The target is a DUF5776 domain-containing protein from Staphylococcus equorum, possibly just one domain of it, and the binder is a 119-residue nanobody. Every structure and binding effect described here comes from prediction rather than measurement.

Target sequence: MTADKAFVTEINLNKIEGYVSHIPKSVEVIKKCKLYETISFNNDPIKTLKPGMTLDIVDLAFTDKLTPRLKTSDGYYLTANEKFVDIIN

Starting nanobody: QVQLVESGGGLVQAGGTLKLSCAASGSIDIILLMAWYRQAPGKQRELVASILINGYTYYADSVKGRFTISKDNAENTLYLRMNSLKPEDTAVYYCKAIVYGSKRSYTYWGQGTQVTVSS

In silico complex, binder last:
């Protein structure tokens, strides 16, 4: 019950925030960010992603705070914030 | 622990209409996103349309204006109404759901339903 109400509130806020809102086929990095093994970004990043790099995407995953993350074809995660990535298709 | 079952596929002539259904059952807390994908012979599976929990919908360019995604929240059922069908729409159509529970999301796929559009 409480998770449902908290989630609905956060989704309404994230609707305004400029996160990727569908599962793209691929993205281009437009601002330096990091690639991680987990959705929580709670361990050391695997790699720094530089502008111009492209990644193939297979899914969205959502953290315990309902922040969306992009899941790459290799099974890694990066930010879904549109300040850092552009959808290629 | 969520099951997705697609139905409504079949053989239809070009220009025809089909309505696909995807019934979700099991231990469902919150459905964050549902989507239709399709895979034609020899091609990679591609996103056709999706609907996010906040109601935002997305359509691939190839189906925009012809297909309509919708959801019945009371029945946890996803629909895809496909109008003006073309032979290139021939594919196995798969339902996808991203479901939240136990402080994380989980992705589930259905087994697919065949759509064949004859010229």
């Amino acid at each position: 019950m409480t998770a449902d109400k908290a989630f609905v509130t956060e989704i309404n806020l994230n609707k305004i925030e400029g996160y990727v809102s569908h599962i793209p086929k691929s993205v281009e990095v437009i601002k330096k960010c990091k690639l991680y093994e987990t959705i929580s970004f709670n361990n050391d990043p695997i790699k720094t992603l530089k502008p111009g790099m492209t990644l193939d995407i297979v899914d969205l995953a959502f953290t315990d705070k309902l922040t969306p993350r992009l899941k790459t074809s290799d099974g890694y995660y990066l930010t879904a914030n549109e300040k850092f990535v552009d959808i290629i298709n | 622990q969520v099951q997705l079952v697609e139905s409504g596929g079949g053989l239809v002539q070009a220009g025809g209409t089909l309505k696909l259904s995807c019934a979700a059952s099991g231990s469902i807390d919150i459905i964050l996103l549902m989507a239709w994908y399709r895979q034609a012979p020899g091609k990679q599976r591609e996103l056709v349309a999706s609907i996010l929990i906040n109601g935002y919908t997305y359509y691939a360019d190839s189906v925009k204006g012809r297909f309509t995604i919708s959801k019945d929240n009371a029945e946890n059922t996803l629909y895809l109404r496909m109008n003006s069908l073309k032979p290139e729409d021939t594919a196995v159509y798969y339902c996808k759901a991203i479901v939240y529970g136990s402080k994380r999301s989980y992705t589930y796929w259905g087994q697919g339903t065949q759509v064949t559009v004859s010229s």

Residues are numbered sequentially along each chain, not by an antibody scheme. In the starting model, the nanobody's CDR3 loop lies along the target's strand from Val58 to Thr63, with Lys96 and Thr107 meeting the target's Asp59 and Ile98 resting on its Leu60 and Phe62. CDR2 covers the target's Phe7 and its loop at Ser21 and His22, while CDR1 reaches Asp4, Ile23 and Phe62. This design is the current lead, the one each trial builds on until another outranks it.

Trial 1: what happens when CDR3's Lys103 becomes Gly?

Result: The mutation is predicted to be tolerated, with about the same rank, and is not adopted. Lys103 only grazes the target's Thr63 and Asp64, and glycine does likewise. The lysine's charge seems to add little, even with an aspartate nearby.

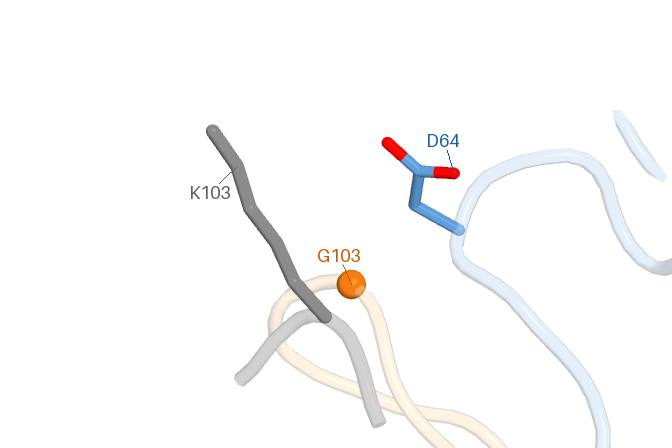
Lys103 to Gly near the target's Asp64, with the old side chain in gray, the new one in orange and target residues in blue. In every panel, a dashed line is a polar contact in that particular model; the description keeps to bonds found in a majority of the models.

Trial 2: what about Ile30 to Asp in CDR1, Tyr58 to Phe in CDR2 and Arg104 to Pro in CDR3?

Result: The variant ranks far lower and cannot be placed reliably on the target. In the lead, Ile30 leans on the target's Asp4, Tyr58 lies against His22 and Arg104 skims Phe62. An aspartate could repel Asp4 and a proline could constrain CDR3, but the three effects cannot be separated.

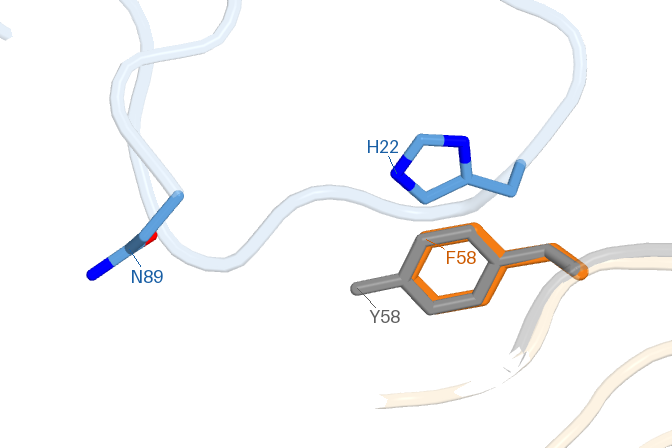
Tyr58 to Phe, overlaid on the lead's pose, with the target's His22 and Asn89.

Trial 3: how does Ile30 to His fare alongside CDR3's Thr107 to Lys?

Result: There is a large predicted loss, and no trustworthy pose emerges. The pair replaces the isoleucine touching the target's Asp4 and the threonine hydrogen-bonded to Asp59. Lysine might seem a natural partner for that aspartate, but it may be too long for a spot where a short side chain already reaches.

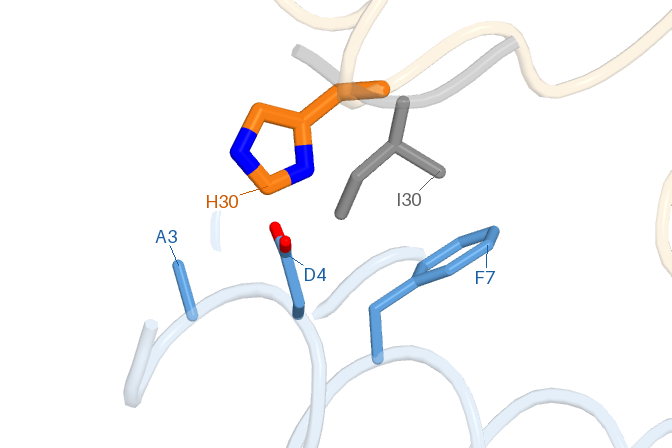
Ile30 to His, overlaid on the lead's pose, with the target's Ala3, Asp4 and Phe7.

Trial 4: what comes of Ile30 to Tyr, Thr107 to His and CDR2's Ser50 to Tyr?

Result: Predicted affinity is much lower, with the binding position left uncertain. Rings replace smaller side chains beside the target's Asp4, Asp59 and His22, the last of which Ser50 only brushes. Crowding is a plausible cause, though no single site can be blamed.

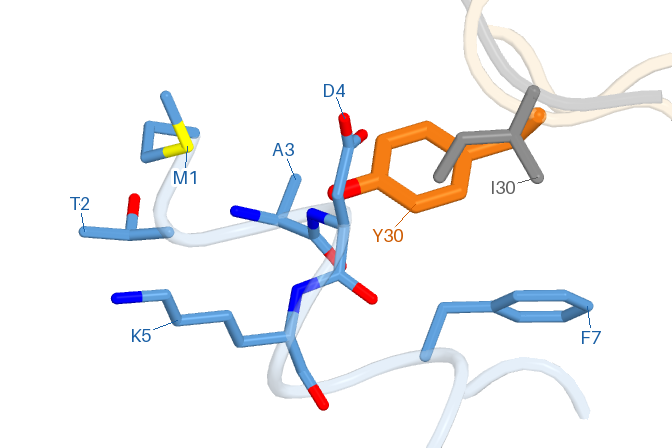
Ile30 to Tyr, overlaid on the lead's pose, with the target's Met1 to Lys5 and Phe7.

Trial 5: what does Tyr100 to Lys do in CDR3?

Result: This one mutation is predicted to be severely damaging, leaving no dependable pose. Tyr100 rests against the target's Leu66 and hydrogen-bonds to the backbone of Asp64. A charged tip probably suits the greasy leucine surface poorly, and the nearby aspartate does not appear to compensate.

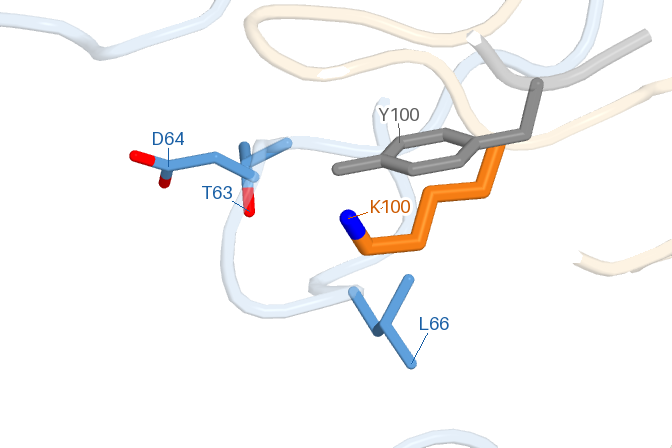
Tyr100 to Lys with the target's Thr63, Asp64 and Leu66.

Trial 6: and Ile30 to Met with CDR3's Lys96 to Glu?

Result: The pair ranks far lower and has no convincing placement. Lys96 lies against the target's Ile23, hydrogen-bonds to the Val58 backbone and forms a salt bridge with Asp59. Glutamate would turn that attraction into repulsion, a likelier culprit than the hydrophobic swap near Asp4, although neither is tested alone.

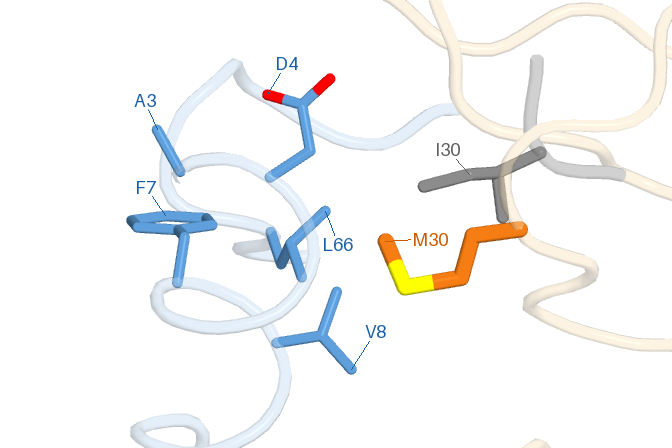
Ile30 to Met with the target's Ala3, Asp4, Phe7, Val8 and Leu66.

Trial 7: how do CDR2's Ile53 to Leu and Tyr100 to Phe work out?

Result: They bring a large predicted loss, and the pose becomes unreliable. Leucine shifts the branching of a side chain that touches the target's Phe7, while phenylalanine removes the hydroxyl near Asp64 but keeps a ring for Leu66. Both changes are chemically mild, and the contacts do not explain so big a drop.

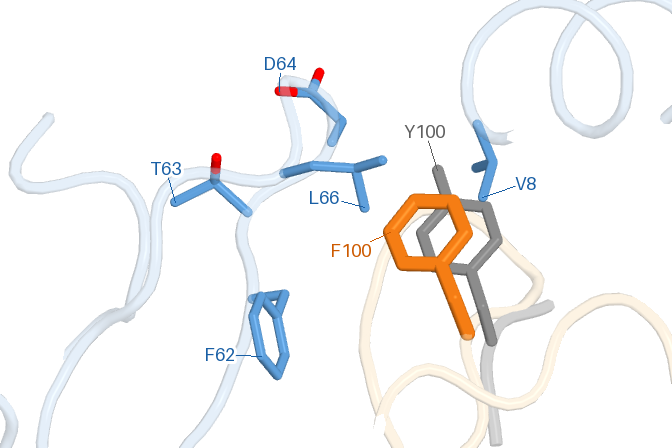
Tyr100 to Phe with the target's Val8, Phe62, Thr63, Asp64 and Leu66.

Trial 8: what follows from CDR1's Asp29 to Thr, with Ser50 to Gln and Lys96 to Gln?

Result: Predicted affinity is far lower, and the nanobody adopts a different pose. Thr29 removes a like-charge pairing with the target's Asp4 but finds no lasting partner. Gln50 leaves His22 for Phe7 and Val8, hydrogen-bonding to the Val8 backbone. Gln96 keeps none of the lysine's hold on Ile23, Val58 and Asp59, and the new contacts apparently do not make up for what is lost.

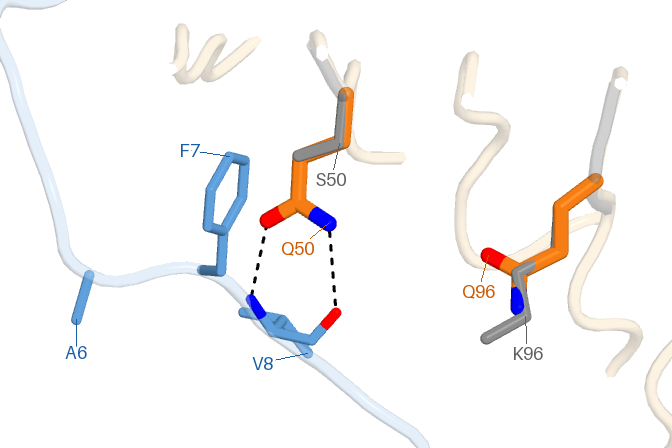
Ser50 to Gln and Lys96 to Gln, with the old binder overlaid on the new pose and the target's Ala6, Phe7 and Val8.

Trial 9: what is the effect of CDR1's Leu32 to His plus Tyr58 to Leu?

Result: The combination is predicted to be highly damaging, with no clear binding position. Leu32 makes hydrophobic contact with the target's Phe62, which a more polar histidine may match poorly. Leucine at 58 also gives up the flat ring that lies against His22.

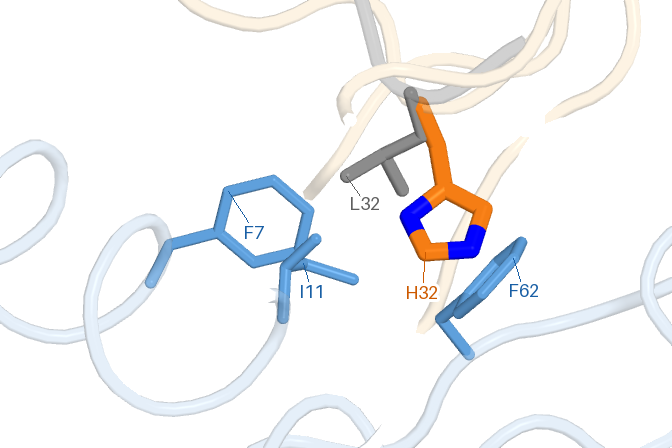
Leu32 to His, overlaid on the lead's pose, with the target's Phe7, Ile11 and Phe62.

Trial 10: what if those positions take Leu32 to Pro and Tyr58 to Glu?

Result: This variant also ranks far lower and lacks a credible pose. Proline has less reach toward the target's Phe62 and may bend CDR1, while glutamate trades the aromatic surface at His22 for a charge. Either could be responsible.

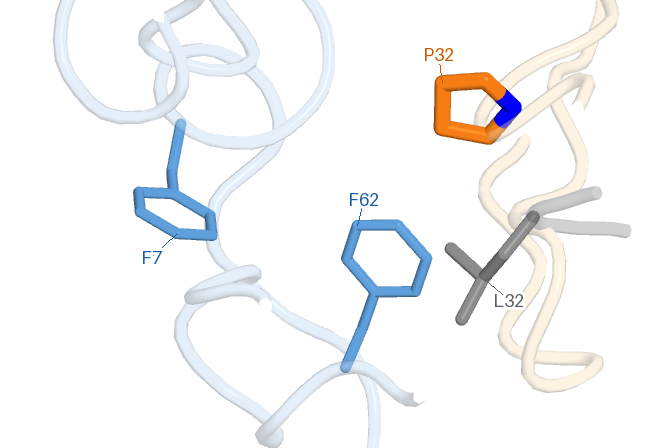
Leu32 to Pro with the target's Phe7 and Phe62.

Trial 11: how does CDR3 respond to Lys103 to Gly, Arg104 to Gly and Tyr106 to Phe?

Result: The predicted gain is large, and all three mutations enter the current lead. Their own contacts hardly account for it. Gly103 brushes the target's Ile39 and Asp64, Gly104 skims Phe62, Thr63 and Asp64, and neither ring at 106 engages the target consistently.

Next door, however, Ser105 now pairs its backbone with that of the target's Phe62. Flexible glycines may let the loop settle against the strand. Since Gly103 alone made little difference, the gain presumably needs at least one of the other mutations.

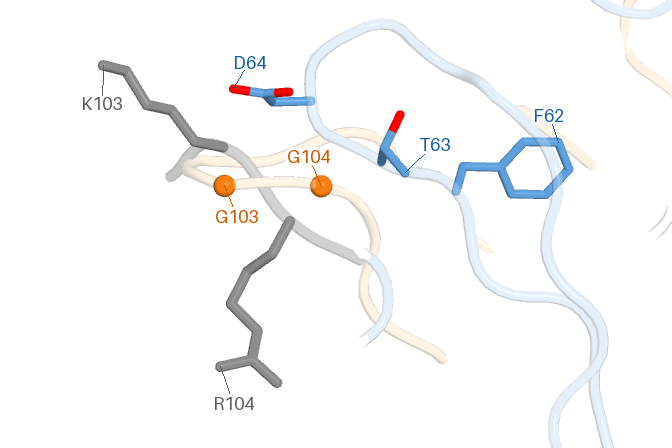
Arg104 to Gly and Lys103 to Gly with the target's Phe62, Thr63 and Asp64.

Trial 12: what happens with Ile53 to Leu, CDR2's Tyr56 to His and CDR3's Ser105 to Asn?

Result: Predicted affinity falls steeply, and the pose is no longer well defined. In the current lead, Ile53 only grazes the target's Leu13 and Ile16, Tyr56 covers Ser21, and Ser105 nestles against Phe62 while hydrogen-bonding to its backbone. A larger asparagine might disturb that close fit, though the CDR2 mutations could matter as well.

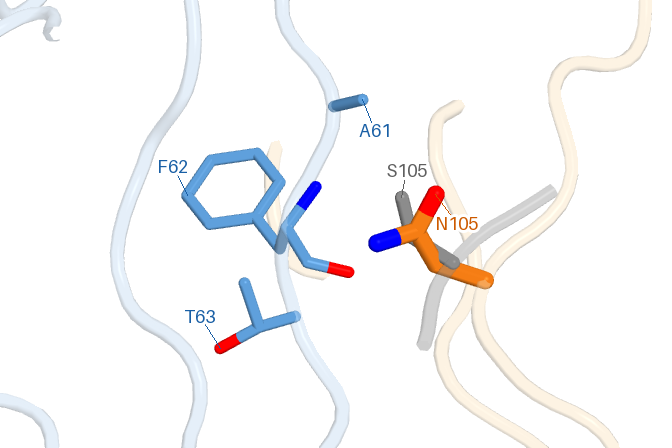
Ser105 to Asn, overlaid on the lead's pose, with the target's Ala61, Phe62 and Thr63.

Trial 13: what about Gly103 to Ser together with Thr107 to Ser?

Result: The pair ranks higher and becomes the current lead. Ser103 makes only glancing contact with the target's Ile39, and Ser107 preserves the hydrogen bond to Asp59, so the threonine's methyl group seems dispensable. Elsewhere, the nanobody's Tyr58 picks up contact with the target's Asn89. A small adjustment in fit may explain the gain, but neither mutation can take sole credit.

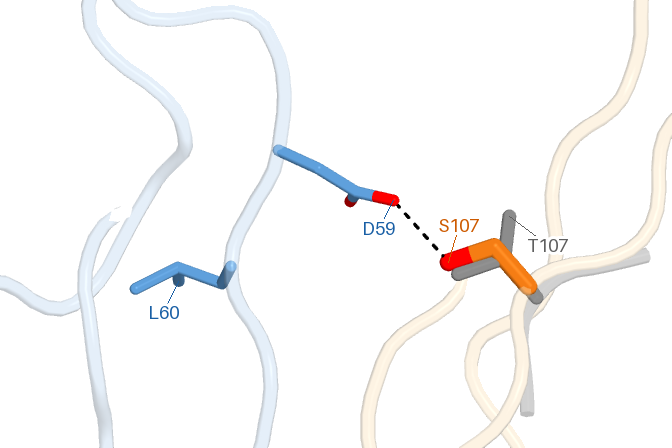
Thr107 to Ser with the target's Asp59 and Leu60.

Trial 14: how do Lys96 to Leu and Gly104 to Asp fare?

Result: They produce a large predicted loss, with no reliable placement. Leucine could in principle still touch the target's Ile23, but it cannot form the salt bridge to Asp59. Aspartate at 104 also reduces loop flexibility and brings a negative charge near Asp64.

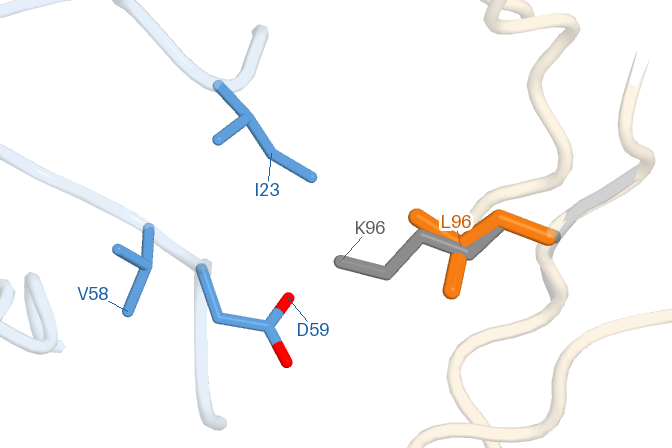
Lys96 to Leu, overlaid on the lead's pose, with the target's Ile23, Val58 and Asp59.

Trial 15: what comes of Tyr56 to Asn with Ser105 to Thr?

Result: The design ranks far lower. Asn56 loses the tyrosine's steady contact with the target's Ser21. Thr105 still touches Phe62 and hydrogen-bonds to its backbone, but the backbone-to-backbone pairing is gone, perhaps because of the added methyl group. A new backbone hydrogen bond from the nanobody's Asp29 to the target's Lys5 does not seem to offset these losses.

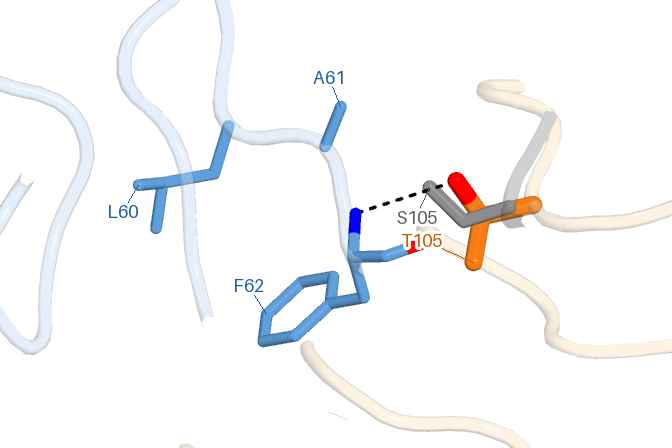
Ser105 to Thr with the target's Leu60, Ala61 and Phe62.

Trial 16: what does Tyr100 to Met do?

Result: The mutation is predicted to be advantageous and joins the current lead. Methionine gives up the hydrogen bond to the target's Asp64 backbone yet stays snug against Asp64 and Leu66. That bond therefore looks optional in this design. A flexible, uncharged chain may fit the patch better than a rigid ring or the charged lysine tried on the starting design.

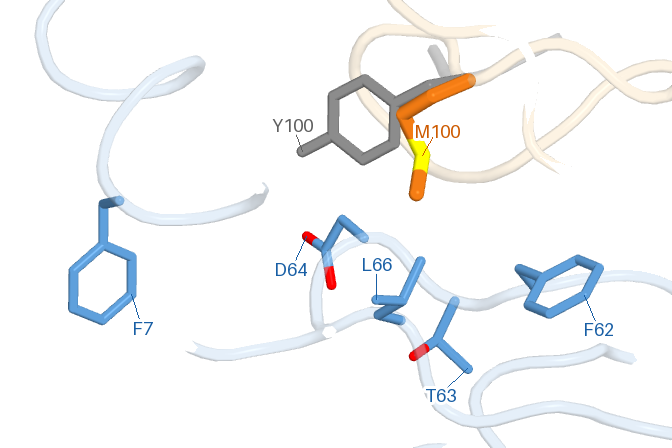
Tyr100 to Met with the target's Phe7, Phe62, Thr63, Asp64 and Leu66.

Trial 17: what is the effect of CDR1's Leu33 to Pro, with Tyr58 to Met and Lys96 to Arg?

Result: Predicted affinity is much lower, and the pose is uncertain. Leu33 only lightly touches the target's Ser21, Ile23 and Leu60, but proline could distort the backbone there. Methionine removes the ring against His22 and Asn89, and arginine keeps the charge facing Asp59 while changing its shape. Their individual effects remain unknown.

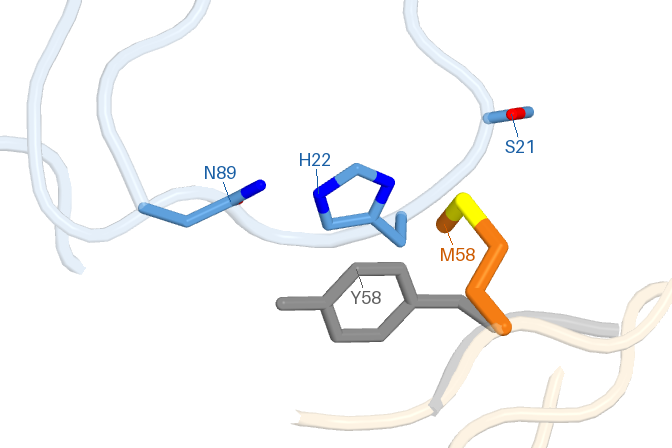
Tyr58 to Met, overlaid on the lead's pose, with the target's Ser21, His22 and Asn89.

The best design overall comes from trial 16. It ranks far higher than the start, has a confidently predicted interface, and differs only in CDR3: Tyr100 to Met, Lys103 to Ser, Arg104 to Gly, Tyr106 to Phe and Thr107 to Ser.

Final nanobody: QVQLVESGGGLVQAGGTLKLSCAASGSIDIILLMAWYRQAPGKQRELVASILINGYTYYADSVKGRFTISKDNAENTLYLRMNSLKPEDTAVYYCKAIVMGSSGSFSYWGQGTQVTVSS

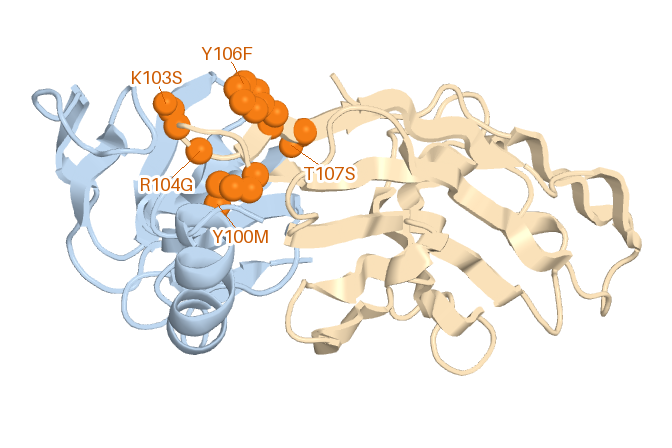
The final complex, with the target in pale blue, the nanobody in pale orange and side chains that differ from the start as orange spheres.

For this target, the predictions favor a CDR3 that lies close along the strand from Asp59 to Phe62. The target's Asp59 is best served by the nanobody's Lys96 and a small hydroxyl side chain at 107. Its Leu60 and Phe62 take hydrophobic cover from Ile98, with Leu32 also on Phe62, while a compact Ser105 pairs with the strand's backbone. Flexible, nonpolar Met100 suits Leu66, and the favored loop has small residues at 103 and 104. Around this core, the nanobody's Tyr56 and Tyr58 lay rings against the target's Ser21, His22 and Asn89, and its Ile30, Leu52, Ile53 and Asn54 cover the helical residues Val8, Leu13 and Ile16.

The predictions argue against a lysine at 100. More tentatively, because these mutations came in groups, they disfavor replacing Lys96, enlarging 105 or 107, removing the CDR2 tyrosines, and swapping the hydrophobic residues of CDR1 for polar ones or proline.